The target is a DsrE family protein from Halomonas, or possibly one domain of it.

Target sequence: MVDDVSRLITLSRAPYDSNTLREGLDVALVAAAFGEPVTLLFQGQGVLALVKDQAAGAPGQKAVHPILAMLEMYDIDELLVAEESLLRLGLAAEQLIPAAQVISNAELAALYRGGRDILHF

Starting binder, a 64-residue minibinder: SEELRRILEAEIEEAMRGRERRIDKKLVARGVSEEERARITEGLMEHLRPVLDKARERVLEAAQ

The predicted pose of the binder on its target:
């Protein structure tokens, strides 16, 4: 019996800092397109990608919100956010898009223990 | 190789068709009109295709 193990993609870079966050989202889209279950975990400054009403930042920065708004249509339903990262940035959960699910440190540890393939971005 | 490219292109087209069906199914469940479903689905597929094409090229490059 083979369990269906979702791929865990962690996203820790600010959306305006580099294209790294976008690259992680693209990897998630590829995996989802081929039917692989995907979980996204936003940590550190990556949680800024989930703040409501975010427009493109600095000149030249590509906007990431259109991709996030469409993730449900690509069957990417698990958008996890590390609670500690929110606290360190001074953000409240209410400032995030509705799809975001904030998880505790205990839940985060369980996620890492779950035997998933993990890709860090 | 040309054979690997053809295989990847076929896999991408199959994935695109499957995703198109799943998106349409979700929009039907939400009560979206046929005209709006076509427009939304087309936009999402136009967004997805470049992502998959780029992934194909990365695989082909790595296989050299």
């Amino acid at each position: 019996m083979v369990d269906d193990v979702s791929r865990l993609i962690t996203l820790s870079r600010a959306p305006y800092d580099s294209n790294t966050l976008r690259e992680g989202l693209d990897v998630a889209l590829v995996a989802a397109a081929f039917g692989e279950p995907v979980t996204l975990l936003f940590q550190g400054q990556g949680v800024l990608a989930l703040v409501k009403d975010q427009a493109a930042g600095a000149p030249g920065q590509k906007a990431v919100h259109p991709i996030l708004a469409m993730l449900e249509m690509y069957d990417i339903d698990e958008l996890l956010v590390a609670e500690e990262s929110l606290l360190r940035l001074g953000l409240a959960a209410e400032q995030l898009i509705p799809a975001a699910q904030v998880i505790s440190n205990a839940e985060l540890a369980a996620l890492y223990r779950g035997g998933r393939d993990i890709l860090h971005f | 190789s040309e054979e690997l490219r053809r295989i990847l292109e076929a896999e991408i087209e199959e994935a695109m068709r499957g995703r198109e069906r799943r998106i349409d199914k979700k929009l039907v469940a939400r009560g979206v009109s046929e005209e709006e479903r076509a427009r939304i689905t087309e936009g999402l597929m136009e967004h997805l295709r470049p992502v998959l094409d780029k992934a194909r090229e990365r695989v082909l490059e790595a296989a050299q």

The site is a largely nonpolar helical surface, including target Leu29, Val30, Ala32, Ala33, Phe34, Ile67, Met70, Met73 and Tyr74, with acidic Asp75 in an adjoining loop. Two binder helices lie against it. All structures and binding outcomes here are computed, and nothing is measured. Each variant is made from, and compared with, the best design so far, called the working design.

Would Ile23Phe with Arg30Val be worth keeping? No, predicted binding declines sharply. In the binder's first helix, Ile23 rests against target Met73, while Arg30 grazes target Glu72 and Met73. The variant has no reliable docked arrangement. A rigid ring may fit poorly against the methionine, but either mutation could be responsible.

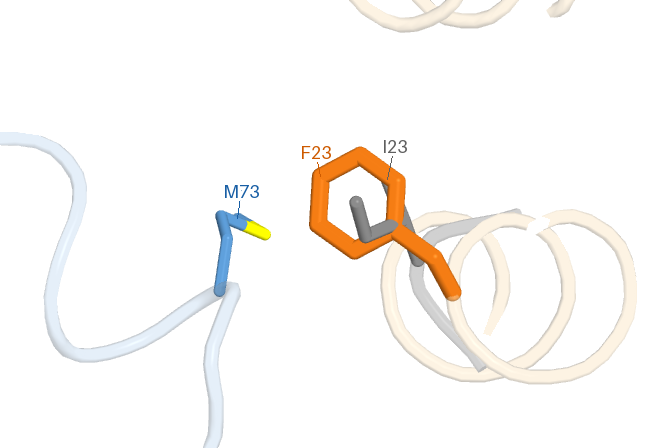
Ile23Phe beside target Met73, overlaid on the working design's pose, with the old side chain gray, the new one orange and the target blue. In every panel, a dashed line is a polar contact in that particular model; some don't hold up in repeat predictions, and the text doesn't count them.

What is the expected outcome of Glu11Asp with Leu52Ala? Binding is likely much impaired. Binder Glu11 only brushes target Phe34, whereas Leu52, in the second helix, covers target Val30 and Ala33. Alanine may be too short to cover that nonpolar patch, though the variant cannot be placed well enough to tell.

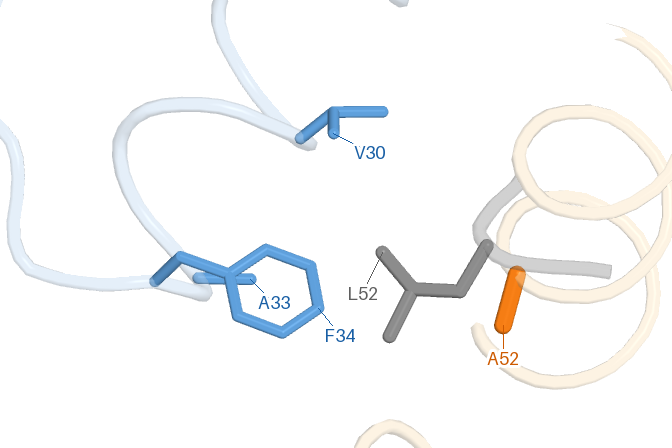
Leu52Ala on the working design's pose, with target Val30, Ala33 and Phe34.

Ile12Val with Arg22Phe: keep or toss? Toss; modelled binding worsens greatly. Binder Ile12 has little contact with target Phe34, but binder Arg22 forms a salt bridge with target Asp75. Phenylalanine cannot supply that charge, which may explain why no dependable complex emerges.

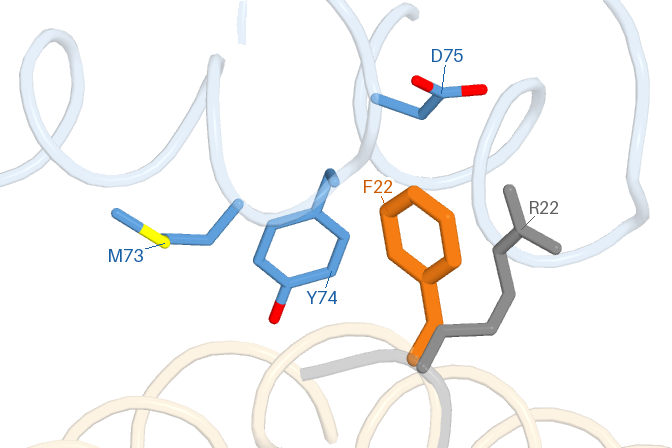
Arg22Phe with target Met73, Tyr74 and Asp75.

Is Arg22Gln with Leu52Ile better, worse or the same? Far worse, by prediction, and its placement is uncertain. Glutamine is polar but lacks the charge that pairs with target Asp75. Isoleucine keeps leucine's size but branches nearer the backbone, possibly altering the fit against target Val30 and Ala33.

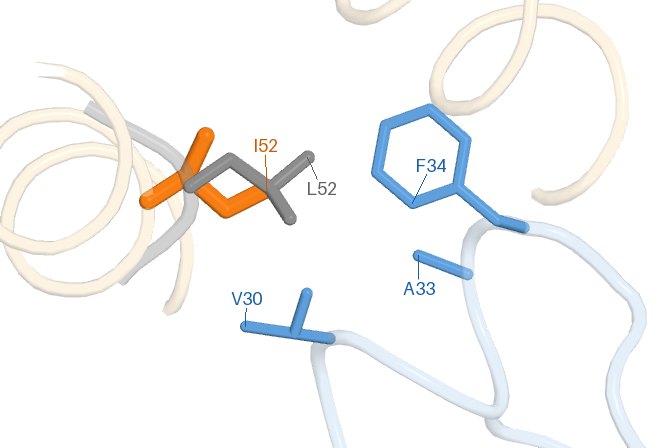
Leu52Ile on the working design's pose, with target Val30, Ala33 and Phe34.

If the budget covers only improvements, does Lys26Leu with Leu44Met qualify? It doesn't; computed binding drops steeply. Binder Lys26 lies along target Met73 and pairs with Asp75, while binder Leu44 nestles among target Met70, Met73 and Tyr74. Losing the charge pair is a plausible cause, but without a trustworthy pose the new methionine's fit is unknown.

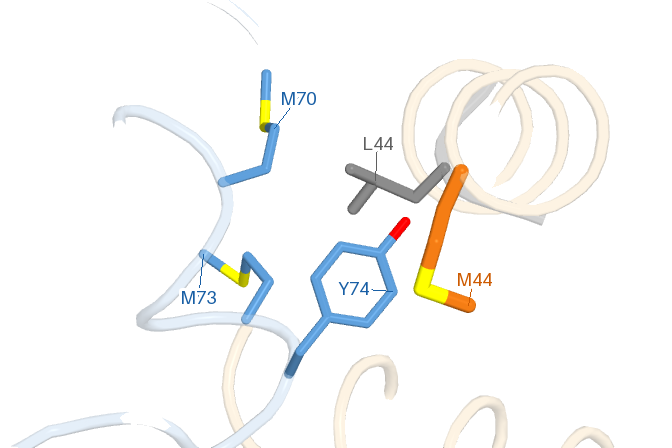
Leu44Met on the working design's pose, with target Met70, Met73 and Tyr74.

Is binding lost with Arg19Gln and Leu44Ser? Some is; predicted binding declines. Binder Arg19 hydrogen-bonds to the backbone of target Ala32 and Met73, pairs with Asp75 and touches Tyr74, and glutamine keeps only the last contact. Binder Ser44 hydrogen-bonds to target Tyr74 but gives up leucine's packing. Binder Leu52 also loses target Ala33, and binder Ala55 loses target Val30, suggesting a looser second helix.

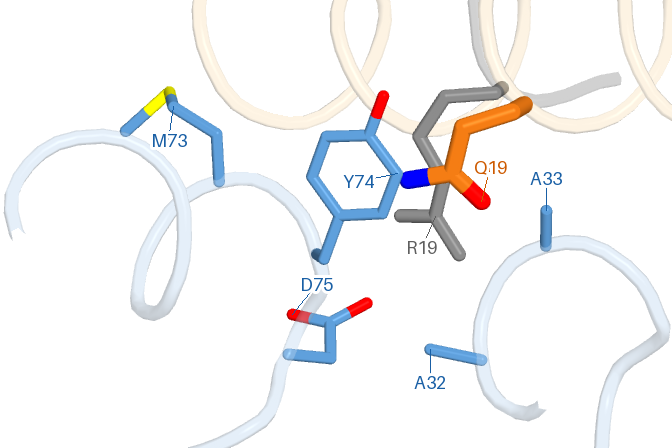
Arg19Gln with target Ala32, Ala33, Met73, Tyr74 and Asp75.

Would Glu11Trp with Leu27Pro be worth adopting? No, binding is expected to decline severely, and no convincing complex forms. Tryptophan adds bulk where binder Glu11 skims target Phe34. Proline replaces a leucine that touches target Met73 and, lacking a backbone amide hydrogen, may also disrupt the first helix.

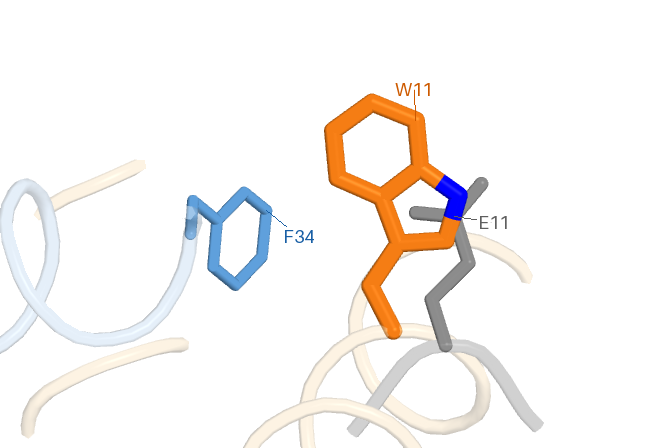
Glu11Trp with target Phe34.

How is Arg22Ala with Ile23Gly expected to compare with the working design? It is likely greatly impaired. The mutations remove the side chains that meet target Asp75 and Met73, respectively, and the binder's position becomes unclear. Glycine's flexibility may also weaken the helix.

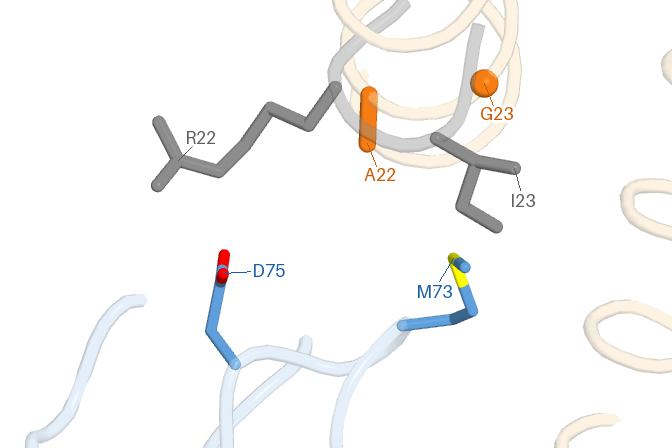
Ile23Gly and Arg22Ala on the working design's pose, with target Met73 and Asp75.

Arg19Met with Leu44Arg: keep or toss? Keep; predicted binding improves, and this becomes the working design. Binder Met19 gives up arginine's polar bonds and settles against target Ala32 and Tyr74. Binder Arg44 retains leucine's contacts with target Met70, Met73 and Tyr74, presumably through its long carbon stem, along with the backbone hydrogen bond to Tyr74.

Elsewhere, binder Ala15 gains target Ala33, binder Ile23 gains target Tyr74, and binder Arg22 hydrogen-bonds to the backbone of target Ala32. The first helix seems better seated, though neither mutation can be credited alone.

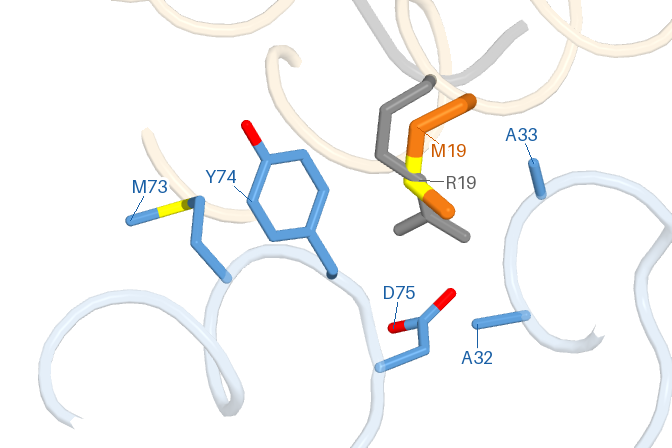
Arg19Met with target Ala32, Ala33, Met73, Tyr74 and Asp75.

Does Arg44Ile with Leu52Phe come out better, worse or the same? Much worse in the prediction, with no clear binding arrangement. Isoleucine may not follow arginine's path across target Met70, Met73 and Tyr74, and phenylalanine may crowd target Val30 and Ala33. Being nonpolar is apparently not enough.

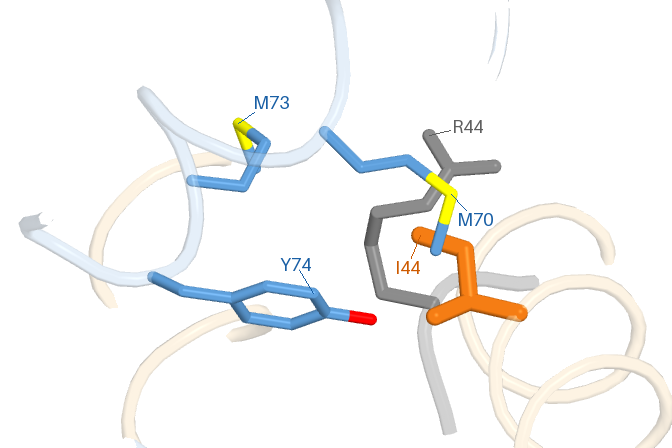
Arg44Ile with target Met70, Met73 and Tyr74.

With room only for gains, does His47Phe with Val51Ile qualify? It qualifies; computed binding goes up, and both mutations join the working design. Going in, binder His47 touches and hydrogen-bonds to target Tyr74. Phenylalanine trades that bond for broader packing across target Leu29, Ile67, Met70 and Tyr74, a hydrophobic patch that probably suits its ring. Binder Ile51 keeps valine's contact with target Asp26 but loses Leu29.

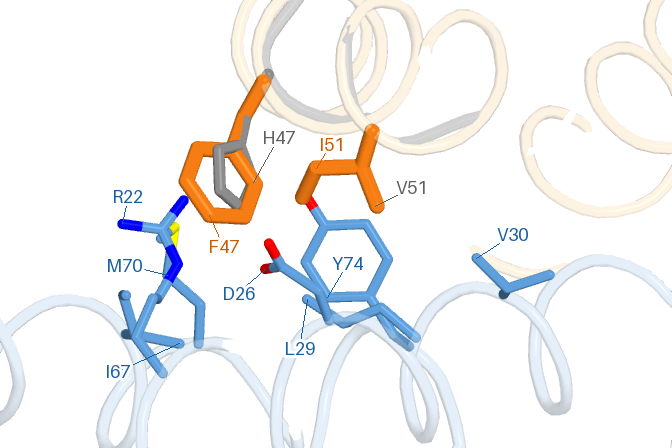
His47Phe and Val51Ile with target residues including Asp26, Leu29, Ile67, Met70 and Tyr74.

Is binding lost with Phe47Leu and Leu52Glu? Yes, it is predicted to fall sharply, leaving no credible pose. Leucine may cover less of the patch between target Leu29 and Tyr74. Glutamate brings a charge to the position facing target Val30 and Ala33, whose side chains cannot compensate for burying it.

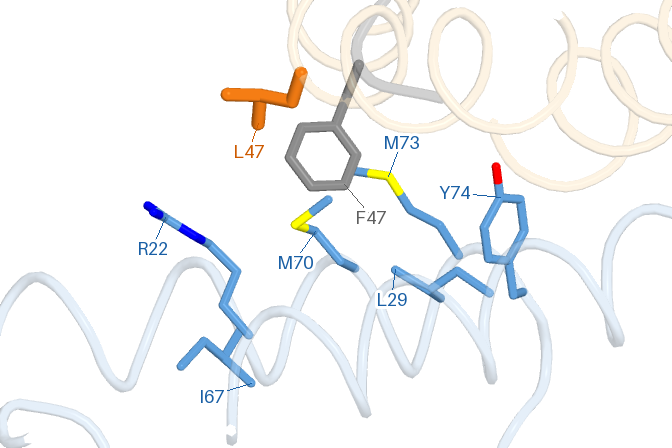
Phe47Leu with target residues including Leu29, Ile67, Met70 and Tyr74.

If Ile23Leu and Lys26His were adopted, would they be worth keeping? No, modelled binding declines heavily and the docking is unreliable. Binder Ile23 now sits against both target Met73 and Tyr74, where its branching may matter. Histidine is shorter than lysine and mostly neutral, so it probably makes a poor partner for target Asp75.

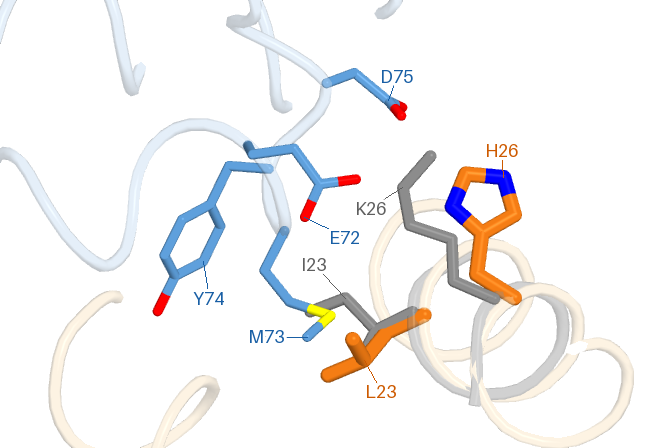
Lys26His and Ile23Leu on the working design's pose, with target Glu72, Met73, Tyr74 and Asp75.

What outcome is expected for Arg22Ile with Ala55Gly? Binding is likely far weaker, with no well-defined complex. Binder Arg22 now hydrogen-bonds to the backbone of target Ala32 and Ala33 and pairs with Asp75, none of which an isoleucine side chain can do. Glycine also removes the methyl group that meets target Val30.

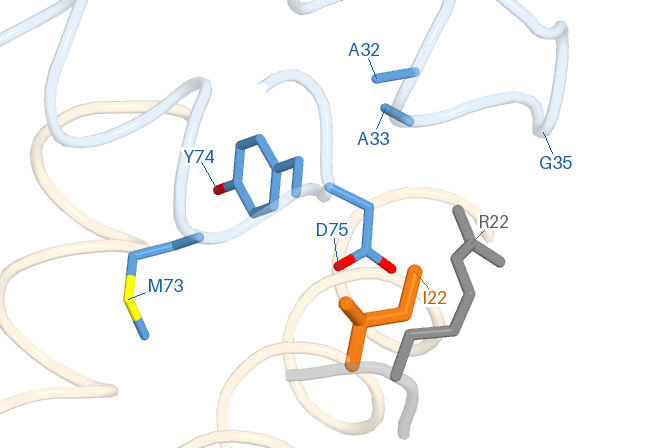
Arg22Ile with target residues including Ala32, Ala33 and Asp75.

Arg44Ala with Arg58Pro: keep or toss? Toss; predicted binding worsens. Binder Ala44 keeps the packing and backbone hydrogen bond with target Tyr74 but no longer reaches Met70 or Met73. Binder Ile40 picks up target Met73 as binder Leu27 loses it. Binder position 58 has no lasting target contact before or after, although proline could hurt by distorting the second helix.

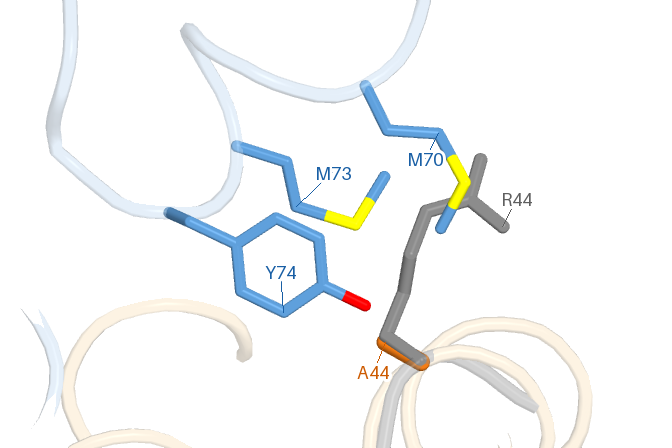
Arg44Ala with target Met70, Met73 and Tyr74.

Is Glu11Leu with Ile51Val better, worse or the same? About the same in predicted binding, so the working design stays. Binder Leu11 turns a glancing contact with target Phe34 into packing, and binder Val51 regains target Leu29 while keeping Asp26. These added contacts bring no evident benefit. The result hints that Phe47 matters more than Ile51 in their shared gain, though Leu11 could be masking a loss.

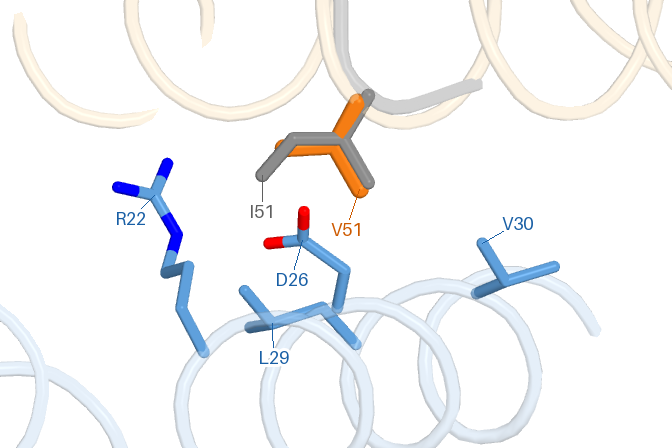
Ile51Val with target Arg22, Asp26, Leu29 and Val30.

If only improvements make the budget, does Ile12Thr with Arg22Glu qualify? It doesn't; computed binding goes far down. The binder takes a different pose, in which neither new residue holds a target contact. Binder position 12 loses its light touch on target Phe34, and position 22 its bonds to target Ala32, Ala33 and Asp75. Repulsion between glutamate and that aspartate plausibly contributes.

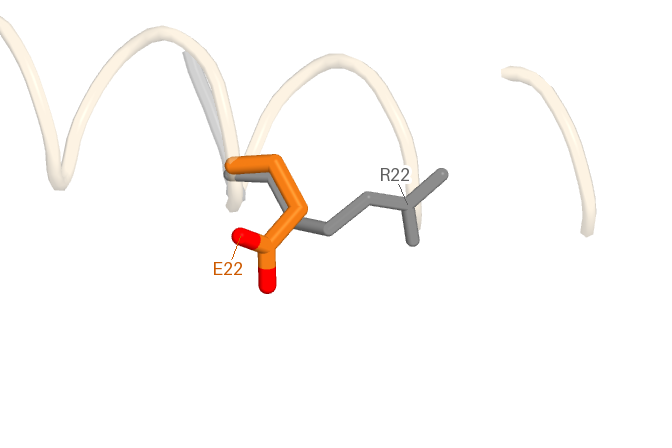
Arg22Glu, with the working design overlaid on the variant.

The best design overall carries Arg19Met, Leu44Arg, His47Phe and Val51Ile. It is predicted to bind far better than the start, with a confidently modelled interface.

Final sequence: SEELRRILEAEIEEAMRGMERRIDKKLVARGVSEEERARITEGRMEFLRPILDKARERVLEAAQ

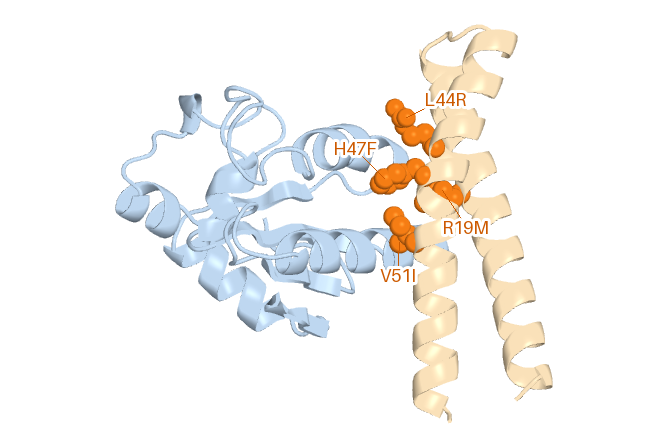
The final complex, with the target pale blue, the binder pale orange and the side chains that differ from the start as orange spheres.

What does this target want from a binder? The predictions favor nonpolar packing around target Met73 and Tyr74, bordered by positive charge. On the binder's first helix, that means Met19, Ile23 and Leu27 for packing, with small Ala15 against target Ala33 and Phe34. Binder Arg22 and Lys26 pair with target Asp75, the arginine also bonding to target backbone, and binder Arg30 pairs with target Glu72.

On the second helix, they favor a long side chain such as Arg44 across target Met70, Met73 and Tyr74, and aromatic Phe47 on the patch that includes target Leu29 and Ile67. Binder Leu48, Leu52 and Ala55 extend the packing over target Ala33 and Val30, while binder position 51 seems to accept valine or isoleucine.

The predictions disfavor replacing binder Arg22, Ile23, Lys26 or Leu52, even with the similar residues tried. They also disfavor short side chains at position 44, and proline or glycine within the helices. Because the mutations come in pairs, each of these preferences is an inference, best supported for Arg22 and Leu52, where varied replacements all accompany large predicted losses.